# Editing a nanobody against an ArsR-type helix-turn-helix protein

The target is an HTH ArsR-type domain-containing protein from the TACK group.

Target sequence: MDEARRMLKVYRAIDNDHRLNILAVLSNEPGISFNDLAKRIGINRGLLAYHLGVLKRVRLVRCEYERRSKKFTRYWLTEEGMEIVRKFKLNENDEATSIKV

Starting nanobody, numbered sequentially rather than by an antibody scheme: EVQLVESGGGLVQPGGSLRLSCAASGYTSSILITGWYRQAPGKGREFVAAIYDSGGTGYADSVKGRFTISRDNSKNTVYLQMNSLRAEDTAVYYCAAIGRTGYLWDYWGQGTQVTVSS

Co-folded model of the target and the binder:
């Protein structure tokens, strides 16, 4: 029961194009900065902070303070976040993997 | 439960290269992410590079294109290949790891000195 409720929360948290894209980027680049992530995703900083908050609440994403300012500045996936990326193949967009017969 | 030991530091001229190694021992299957930080005298610790156990890599802007992080799973060792070294790269380099259940960098090596000087 608790496992099912958790998975429902996780699926709701990833049911958004920006959040799926965030997970894909983080799977390929551990430790990307907040600013570089915003540029990569193509959204403003406020909207990125909101989506990161949603993903952190379900423990798919984590961050660490980089400087004495104690701001969260570097991001990476948790083990669960990595499992989601693999399950939904979120990081398989490279043209090199699209070999035709 | 996990021990990290760095090696490969030393003195090198500007434009030179060094390869750092981070050998892990103990419960190494618990490691999700391995990375490198550095600290110059009188400065805060700075992120350099990280690699997932699955192979994805990330770099600080100051080292992109010059440094490469890699791993050899058969040796439980992560490497940092440092090319085109500059004086500003002078620092103590620390290997660190995040465990699968950890939230922060739980494990740290003792550090290895890299000095870039003519």
């Amino acid at each position: 029961m608790d496992e099912a409720r958790r998975m429902l929360k996780v699926y709701r948290a990833i049911d958004n194009d920006h959040r799926l894209n965030i997970l894909a980027v983080l799977s390929n680049e551990p430790g990307i900065s907040f600013n570089d992530l915003a540029k990569r995703i193509g959204i403003n900083r406020g909207l990125l902070a909101y989506h990161l908050g949603v993903l952190k609440r379900v423990r798919l994403v984590r961050c660490e303070y980089e400087r004495r300012s104690k701001k969260f500045t570097r991001y990476w996936l948790t083990e669960e976040g990595m499992e989601i990326v693999r399950k939904f193949k979120l990081n398989e967009n490279d043209e090199a993997t699209s070999i035709k017969v | 439960e996990v021990q990290l030991v760095e090696s490969g530091g030393g003195l090198v001229q500007p434009g030179g290269s060094l390869r750092l190694s981070c050998a892990a021992s103990g419960y190494t299957s618990s490691i999700l992410i391995t990375g490198w930080y550095r600290q110059a005298p009188g400065k805060g610790r700075e992120f350099v590079a990280a690699i997932y156990d699955s192979g994805g890599t990330g770099y600080a802007d100051s080292v992109k294109g010059r440094f490469t992080i890699s791993r050899d799973n058969s040796k439980n060792t992560v490497y940092l290949q440092m090319n085109s070294l500059r004086a500003e790269d002078t620092a103590v380099y620390y290997c660190a790891a995040i465990g699968r259940t950890g939230y922060l960098w739980d494990y740290w090596g003792q550090g290895t000195q890299v000095t870039v000087s003519s």

All structures and binding effects here are computed estimates that have not been tested by experiment.

## Phenylalanine in place of Gly58, glutamate in place of Ile98

Q: Do these edits to the binder's CDR2 and CDR3 tend to improve or spoil predicted binding relative to the baseline, the best design so far?

A: They spoil it badly, leaving no reliable pose. In the baseline, Gly58 grazes the target's Glu29 and Pro30, and Ile98 grazes its Arg62. The ring may crowd the target's loop, or the new charge may be poorly accommodated. The starting design remains the baseline.

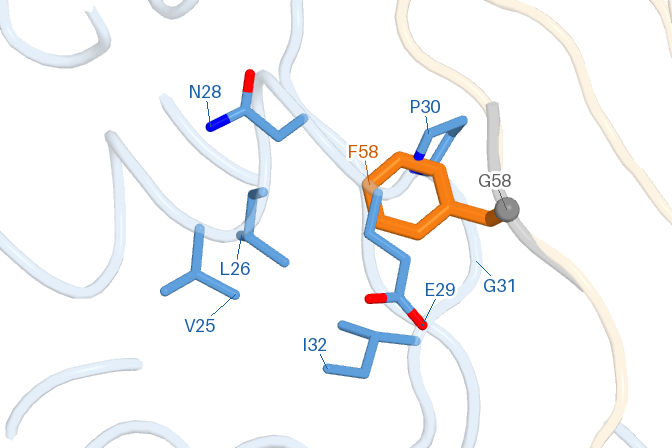
Phenylalanine in place of Gly58, overlaid on the baseline pose near Glu29 and Pro30, with the old side chain gray, the new one orange and target residues blue. Each close-up shows one of several predicted models, with close polar atoms joined by dashes; only those that persist from model to model count as bonds in the text.

## Phenylalanine in place of Tyr52, arginine in place of Trp105

Q: True or false: this CDR2 and CDR3 mutant is predicted to bind less tightly than the baseline.

A: True, by a wide margin, with no dependable pose. Tyr52 hydrogen-bonds to the backbone of the target's Leu26 and Leu77 and rests against its Leu26, Ser27, Pro30 and Met82. Phenylalanine lacks the hydroxyl for those bonds. Trp105 bonds to the target's Glu64 and lies against its Trp76, so either loss could matter. Neither edit is kept.

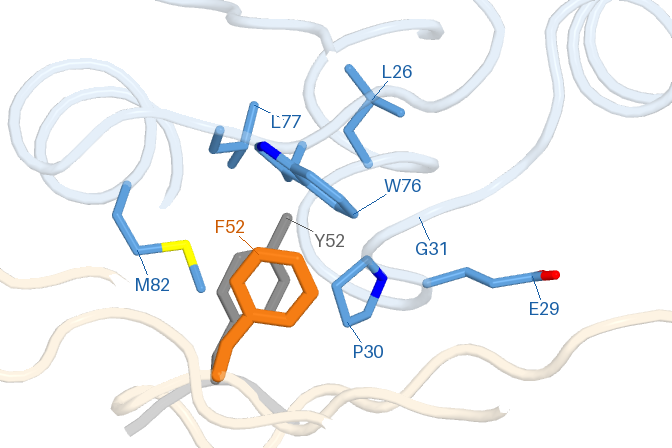
Phenylalanine in place of Tyr52, overlaid on the baseline pose near the target's Leu26, Pro30 and Leu77.

## Asparagine in place of Leu32, tryptophan in place of Tyr52

Q: With these edits in CDR1 and CDR2, is the mutant expected to hold the target as well as before?

A: No, far less well, and its placement is uncertain. Leu32 lies against the target's Thr78 and Glu79, where asparagine would offer less nonpolar surface. Tryptophan is bulkier than Tyr52 and lacks its hydroxyl. Either could be responsible, and both are dropped.

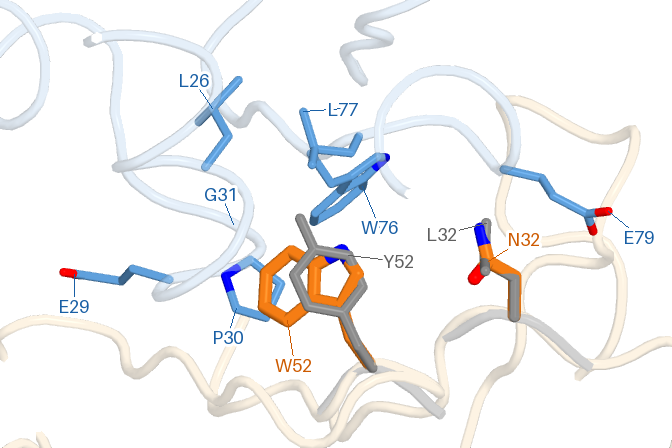
Tryptophan in place of Tyr52 and asparagine in place of Leu32, overlaid on the baseline pose near the target's Leu26, Leu77 and Glu79.

## Arginine in place of Gly56, glutamine in place of Gly102

Q: Consider these replacements in CDR2 and CDR3. Do they raise, lower or preserve predicted binding?

A: They roughly preserve it. Gly56 only brushes the target, whereas arginine packs against and hydrogen-bonds to the target's Asn28 and forms a salt bridge with its Asp94. Gln102 retains glycine's backbone bond to the target's Arg62. The added contacts bring no clear gain, perhaps because exposed polar groups are already well served by water. The baseline stands.

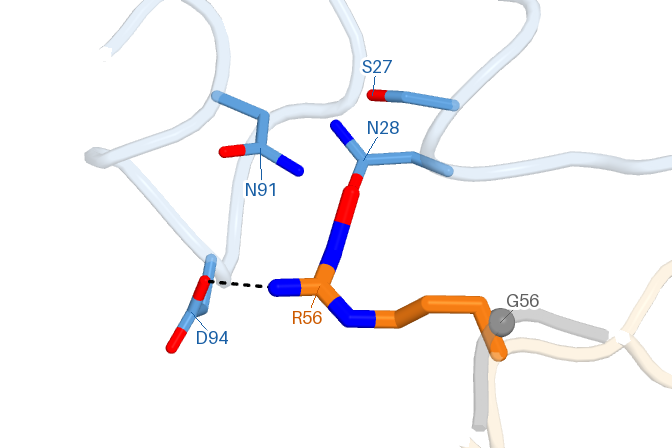
Arginine in place of Gly56, with the target's Asn28 and Asp94.

## Isoleucine in place of Tyr52, leucine in place of Ile98

Q: In the model, do these CDR2 and CDR3 edits tighten or loosen the complex?

A: They loosen it greatly, and no trustworthy pose emerges. Isoleucine cannot make Tyr52's hydrogen bonds to the target's backbone. The edit at 98, near the target's Arg62, looks milder, but its share is unknown. Both are discarded.

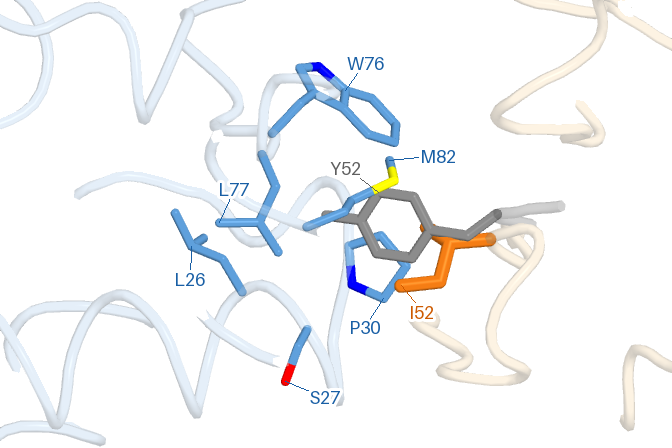
Isoleucine in place of Tyr52, with the target's Leu26, Pro30, Leu77 and Met82.

## Aspartate in place of Tyr103

Q: Does aspartate at this CDR3 position tend to improve or spoil predicted binding?

A: It seems to do neither. Tyr103 leans on the target's Arg62, while aspartate hardly reaches it and forms no salt bridge. The ring therefore appears dispensable, but the edit offers no advantage and is not kept.

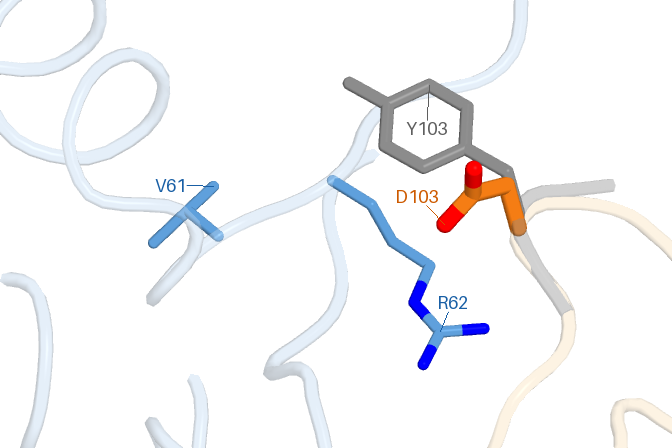
Aspartate in place of Tyr103, with the target's Val61 and Arg62.

## Lysine in place of Tyr52, arginine in place of Trp105

Q: True or false: with these positive charges in CDR2 and CDR3, predicted binding is weaker than the baseline's.

A: True, much weaker, with no credible pose. Lysine would bring a charge among the target's nonpolar Leu26, Pro30 and Met82, and arginine removes the indole that meets its Trp76. Their effects cannot be separated, and the baseline is unchanged.

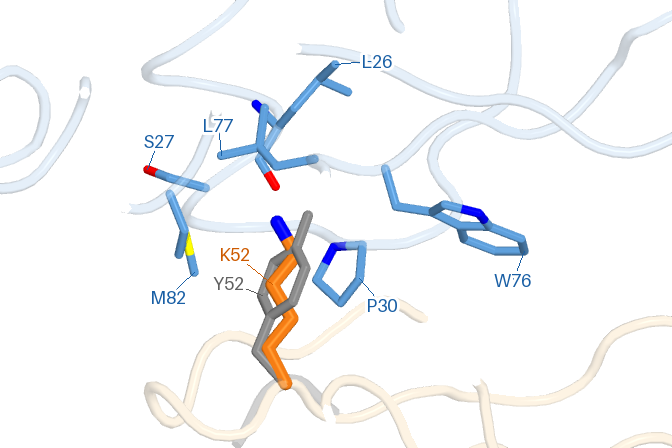
Lysine in place of Tyr52, overlaid on the baseline pose near the target's Leu26, Pro30 and Met82.

## Arginine in place of Ala50, phenylalanine in place of Gly102

Q: Is this CDR2 and CDR3 mutant expected to hold the target as well as before?

A: No, it does far worse and cannot be placed reliably. Ala50 sits against the target's Pro30, where arginine may not fit. Gly102 bonds to the target's Arg62 through its backbone. Glutamine there was tolerated earlier, which casts suspicion on position 50 without clearing phenylalanine. Neither edit stays.

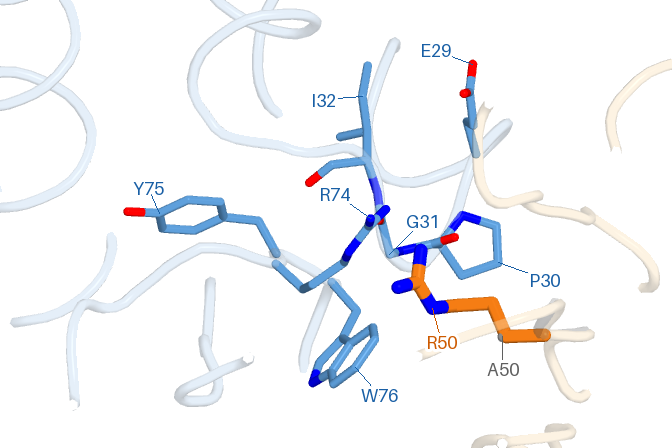
Arginine in place of Ala50, overlaid on the baseline pose near the target's Pro30, Gly31 and Trp76.

## Alanine in place of both Gly56 and Thr57

Q: Consider two neighboring alanines in CDR2. Do they raise, lower or preserve predicted binding?

A: They raise it. Ala56 rests on the target's Asn28, which glycine only skimmed. Ala57 loses threonine's backbone-to-backbone bond with that residue and just brushes the target's Asn28, Glu29 and Pro30. Better packing or a stiffer loop may outweigh the lost bond, though neither edit can be credited alone. This mutant becomes the baseline.

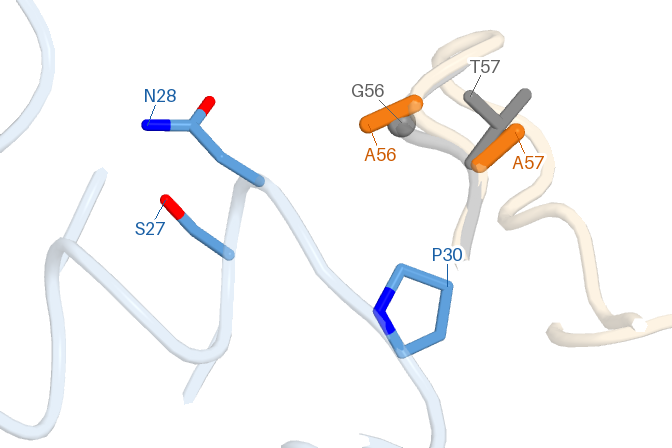
Alanines in place of Gly56 and Thr57, with the target's Ser27, Asn28 and Pro30.

## Isoleucine in place of Leu32, glutamine in place of Tyr52

Q: Do these CDR1 and CDR2 edits tighten or loosen the modeled complex?

A: They loosen it sharply. Gln52 bonds to the backbone of the target's Ser27 instead of Leu26 and Leu77, and of tyrosine's packing partners it retains only Pro30. Ile32 trades the target's Thr78 and Glu79 for Met82. The binder's Phe47 and Ala50 lose their packing on the target's Gly31 and Pro30, while its Tyr103 gains a backbone bond to the target's Arg62. The interface seems to shift, and neither edit is kept.

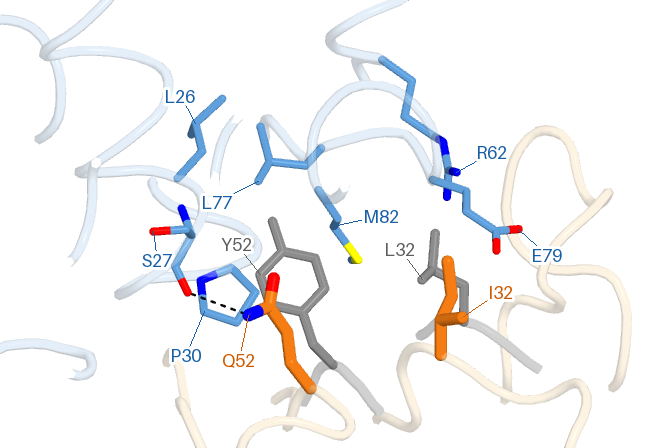
Glutamine in place of Tyr52 and isoleucine in place of Leu32, with the target's Ser27, Pro30 and Met82.

## Phenylalanine in place of Gly58, tyrosine in place of Ile98

Q: Do these rings in CDR2 and CDR3 tend to improve or spoil predicted binding?

A: They spoil it severely, leaving the pose unresolved. Gly58 lies close to the target's Glu29 and Pro30, and in this baseline Ile98 rests on its Trp76. Either ring could be too bulky. Both mutants with Phe58 also alter position 98, so the blame remains uncertain. The baseline stands.

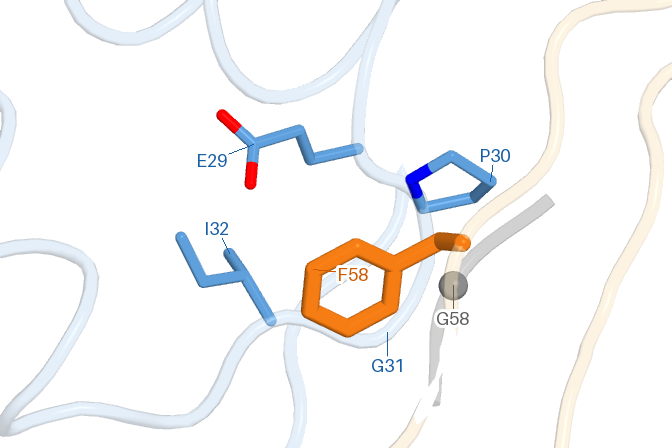
Phenylalanine in place of Gly58, with the target's Glu29, Pro30 and Gly31.

## Methionine in place of Leu32

Q: True or false: methionine at this CDR1 position weakens predicted binding.

A: False; the mutant is predicted to bind more tightly. Methionine keeps leucine's contacts with the target's Thr78 and Glu79 and also reaches its Met82. The longer, flexible side chain probably fits this helical surface better, even though the binder's Ile98 stops packing against the target's Trp76. Met32 joins the baseline.

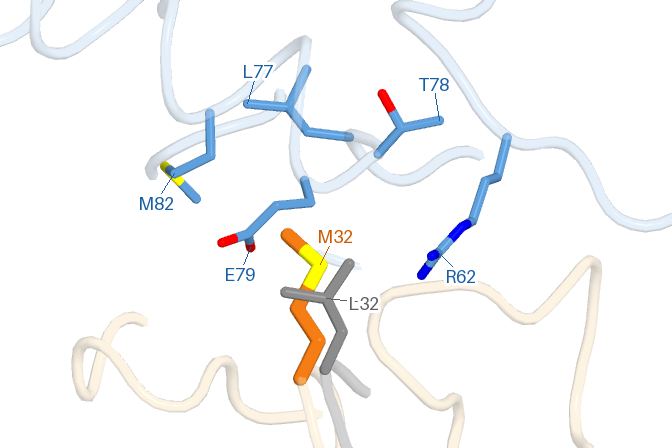
Methionine in place of Leu32, with the target's Thr78, Glu79 and Met82.

## Glutamate in place of Arg100

Q: With this charge reversal in CDR3, is the mutant expected to hold on as well as before?

A: No, far less well. Arg100 forms a salt bridge with the target's Glu79 and a backbone bond to its Arg62. Glutamate makes neither and only grazes Glu79, and the binder's Met32 loses the target's Met82. Repulsion between the two glutamates is a likely cause. Arg100 stays.

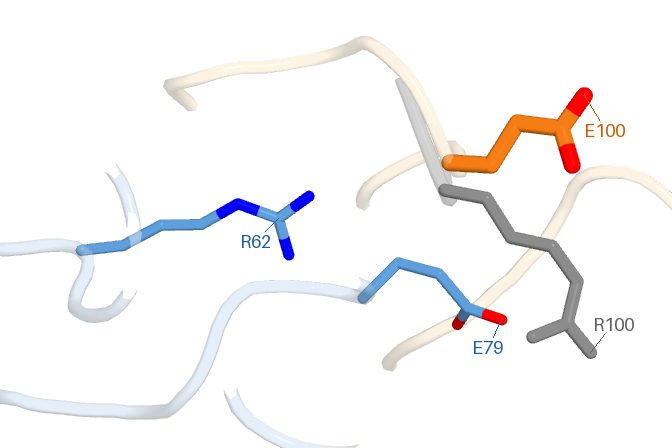
Glutamate in place of Arg100, with the target's Arg62 and Glu79.

## Leucine in place of Tyr52

Q: Consider leucine at this CDR2 position. Does it raise, lower or preserve predicted binding?

A: It lowers it drastically, with no convincing pose. This lone edit shows that replacing Tyr52 can be enough to undo the modeled complex. Leucine is nonpolar but cannot bond to the backbone of the target's Leu26 and Leu77. The other replacements here fit the inference that ring and hydroxyl work together. Tyrosine is retained.

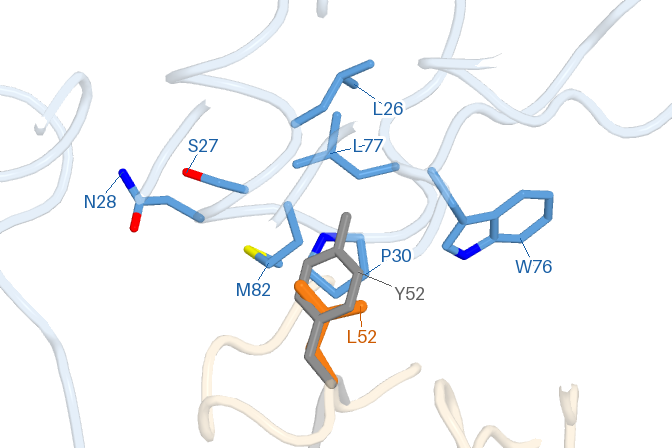
Leucine in place of Tyr52, overlaid on the baseline pose near the target's Leu26, Leu77 and Met82.

## Glutamate in place of Ile98

Q: In the model, does this single CDR3 edit tighten or loosen the complex?

A: It loosens it greatly. Ile98 now packs against the target's Arg62, and glutamate replaces that contact with a salt bridge. However, the binder's Met32 loses the target's Met82, and its Tyr52 stops packing against the target's Leu26. The ion pair apparently cannot repay the disturbed packing or the cost of shielding a charge from water. The edit is dropped.

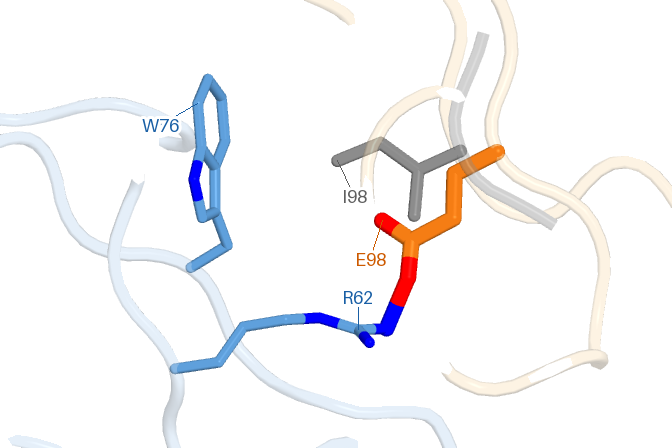
Glutamate in place of Ile98, with the target's Arg62 and Trp76.

## Lysine in place of Gly99

Q: Does lysine at this CDR3 position tend to improve or spoil predicted binding?

A: It improves it. Lysine keeps glycine's backbone bond to the target's Arg62 and adds no contact of its own, while the binder's Ala50 gains one with the target's Trp76. The benefit may be indirect, perhaps a steadier CDR3 once a flexible glycine is gone. Lys99 enters the baseline.

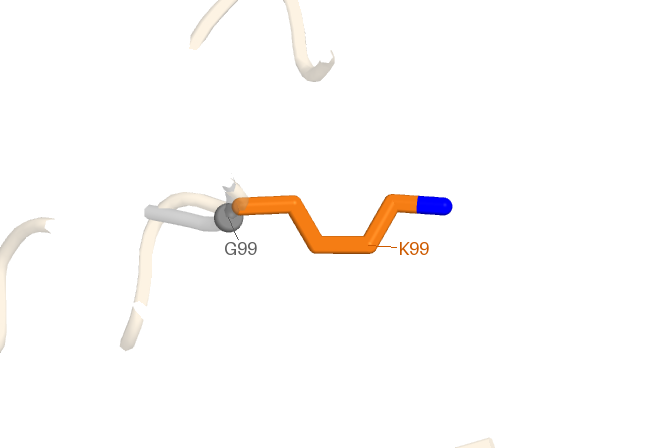
Lysine in place of Gly99, with no target residue close enough to be drawn.

## Phenylalanine in place of Ser29

Q: True or false: this CDR1 mutant is predicted to bind less tightly than the baseline.

A: True. Neither serine nor phenylalanine touches the target consistently, yet the binder's Ala50 loses the target's Trp76, and its Leu104 loses the target's Arg62. Local contacts do not explain these distant changes. Ser29 stays.

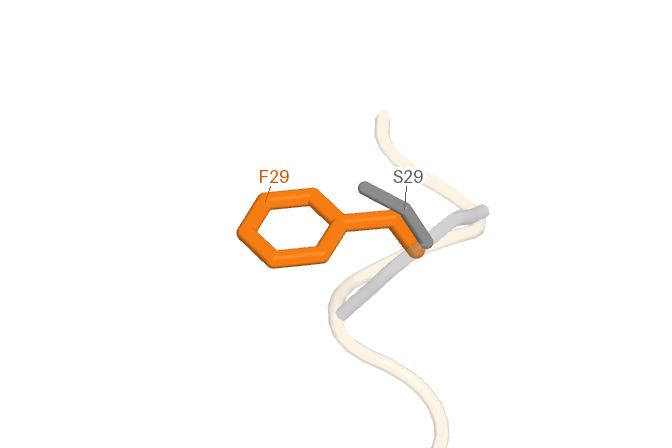
Phenylalanine in place of Ser29, with no target residue close enough to be drawn.

## Proline in place of Ala50, valine in place of Ile51

Q: Is this CDR2 mutant expected to hold the target as well as before?

A: No, less well. Pro50 keeps the target's Pro30 but loses its Trp76, while Val51, like isoleucine, only skims the target's Pro30. The binder's Ile98, Lys99 and Arg100 also lose their packing or backbone bonds with the target's Arg62. Proline may distort the binder's strand, though valine could contribute. Neither is kept.

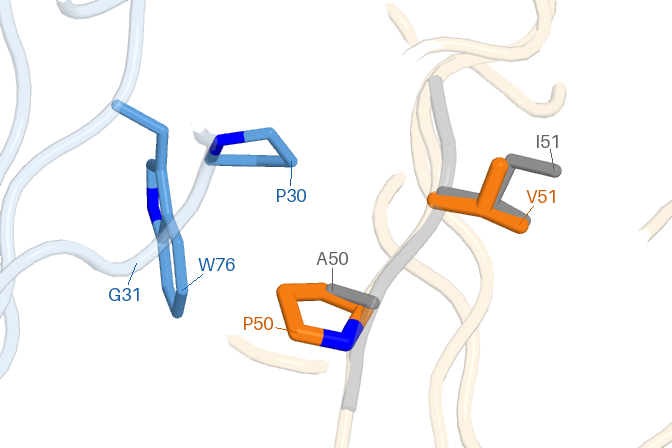
Proline in place of Ala50 and valine in place of Ile51, with the target's Pro30, Gly31 and Trp76.

## The resulting design

The best design carries methionine in place of Leu32, alanines in place of Gly56 and Thr57, and lysine in place of Gly99. It is predicted to bind far better than the starting nanobody, with a confidently modeled interface.

Its sequence: EVQLVESGGGLVQPGGSLRLSCAASGYTSSIMITGWYRQAPGKGREFVAAIYDSGAAGYADSVKGRFTISRDNSKNTVYLQMNSLRAEDTAVYYCAAIKRTGYLWDYWGQGTQVTVSS

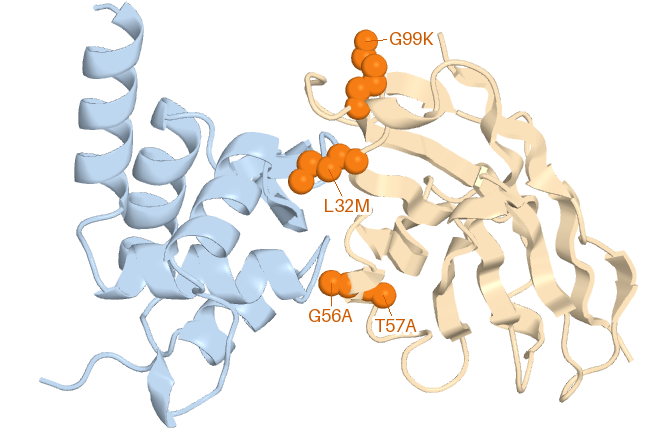
The whole final complex, with the target pale blue, the binder pale orange and the side chains that differ from the start as orange spheres.

## What this target wants from a binder

Above all, the predictions favor tyrosine at binder position 52, its ring against the target's Leu26, Pro30 and Met82 and its hydroxyl bonded to the backbone of Leu26 and Leu77. They also favor a long, flexible, nonpolar side chain at binder position 32 and alanines at 56 and 57.

The target's Trp76 is covered by the binder's Ile33, Phe47, Ala50 and Trp105, and its Glu64 bonds to the binder's Tyr37, though none of these binder residues was edited alone. The target's Arg62 takes backbone bonds from CDR3 and packs against the binder's Ile98 and Leu104. Within CDR3, the models prefer lysine to glycine at 99 and arginine to glutamate at 100, while position 103 is more forgiving.

The predictions argue against replacing Tyr52, placing acids at 98 or 100, or adding a ring at 29. Less certainly, they discourage bulk at 50 or 58 and proline at 50. They give no reward for a new salt bridge that comes at the expense of existing packing.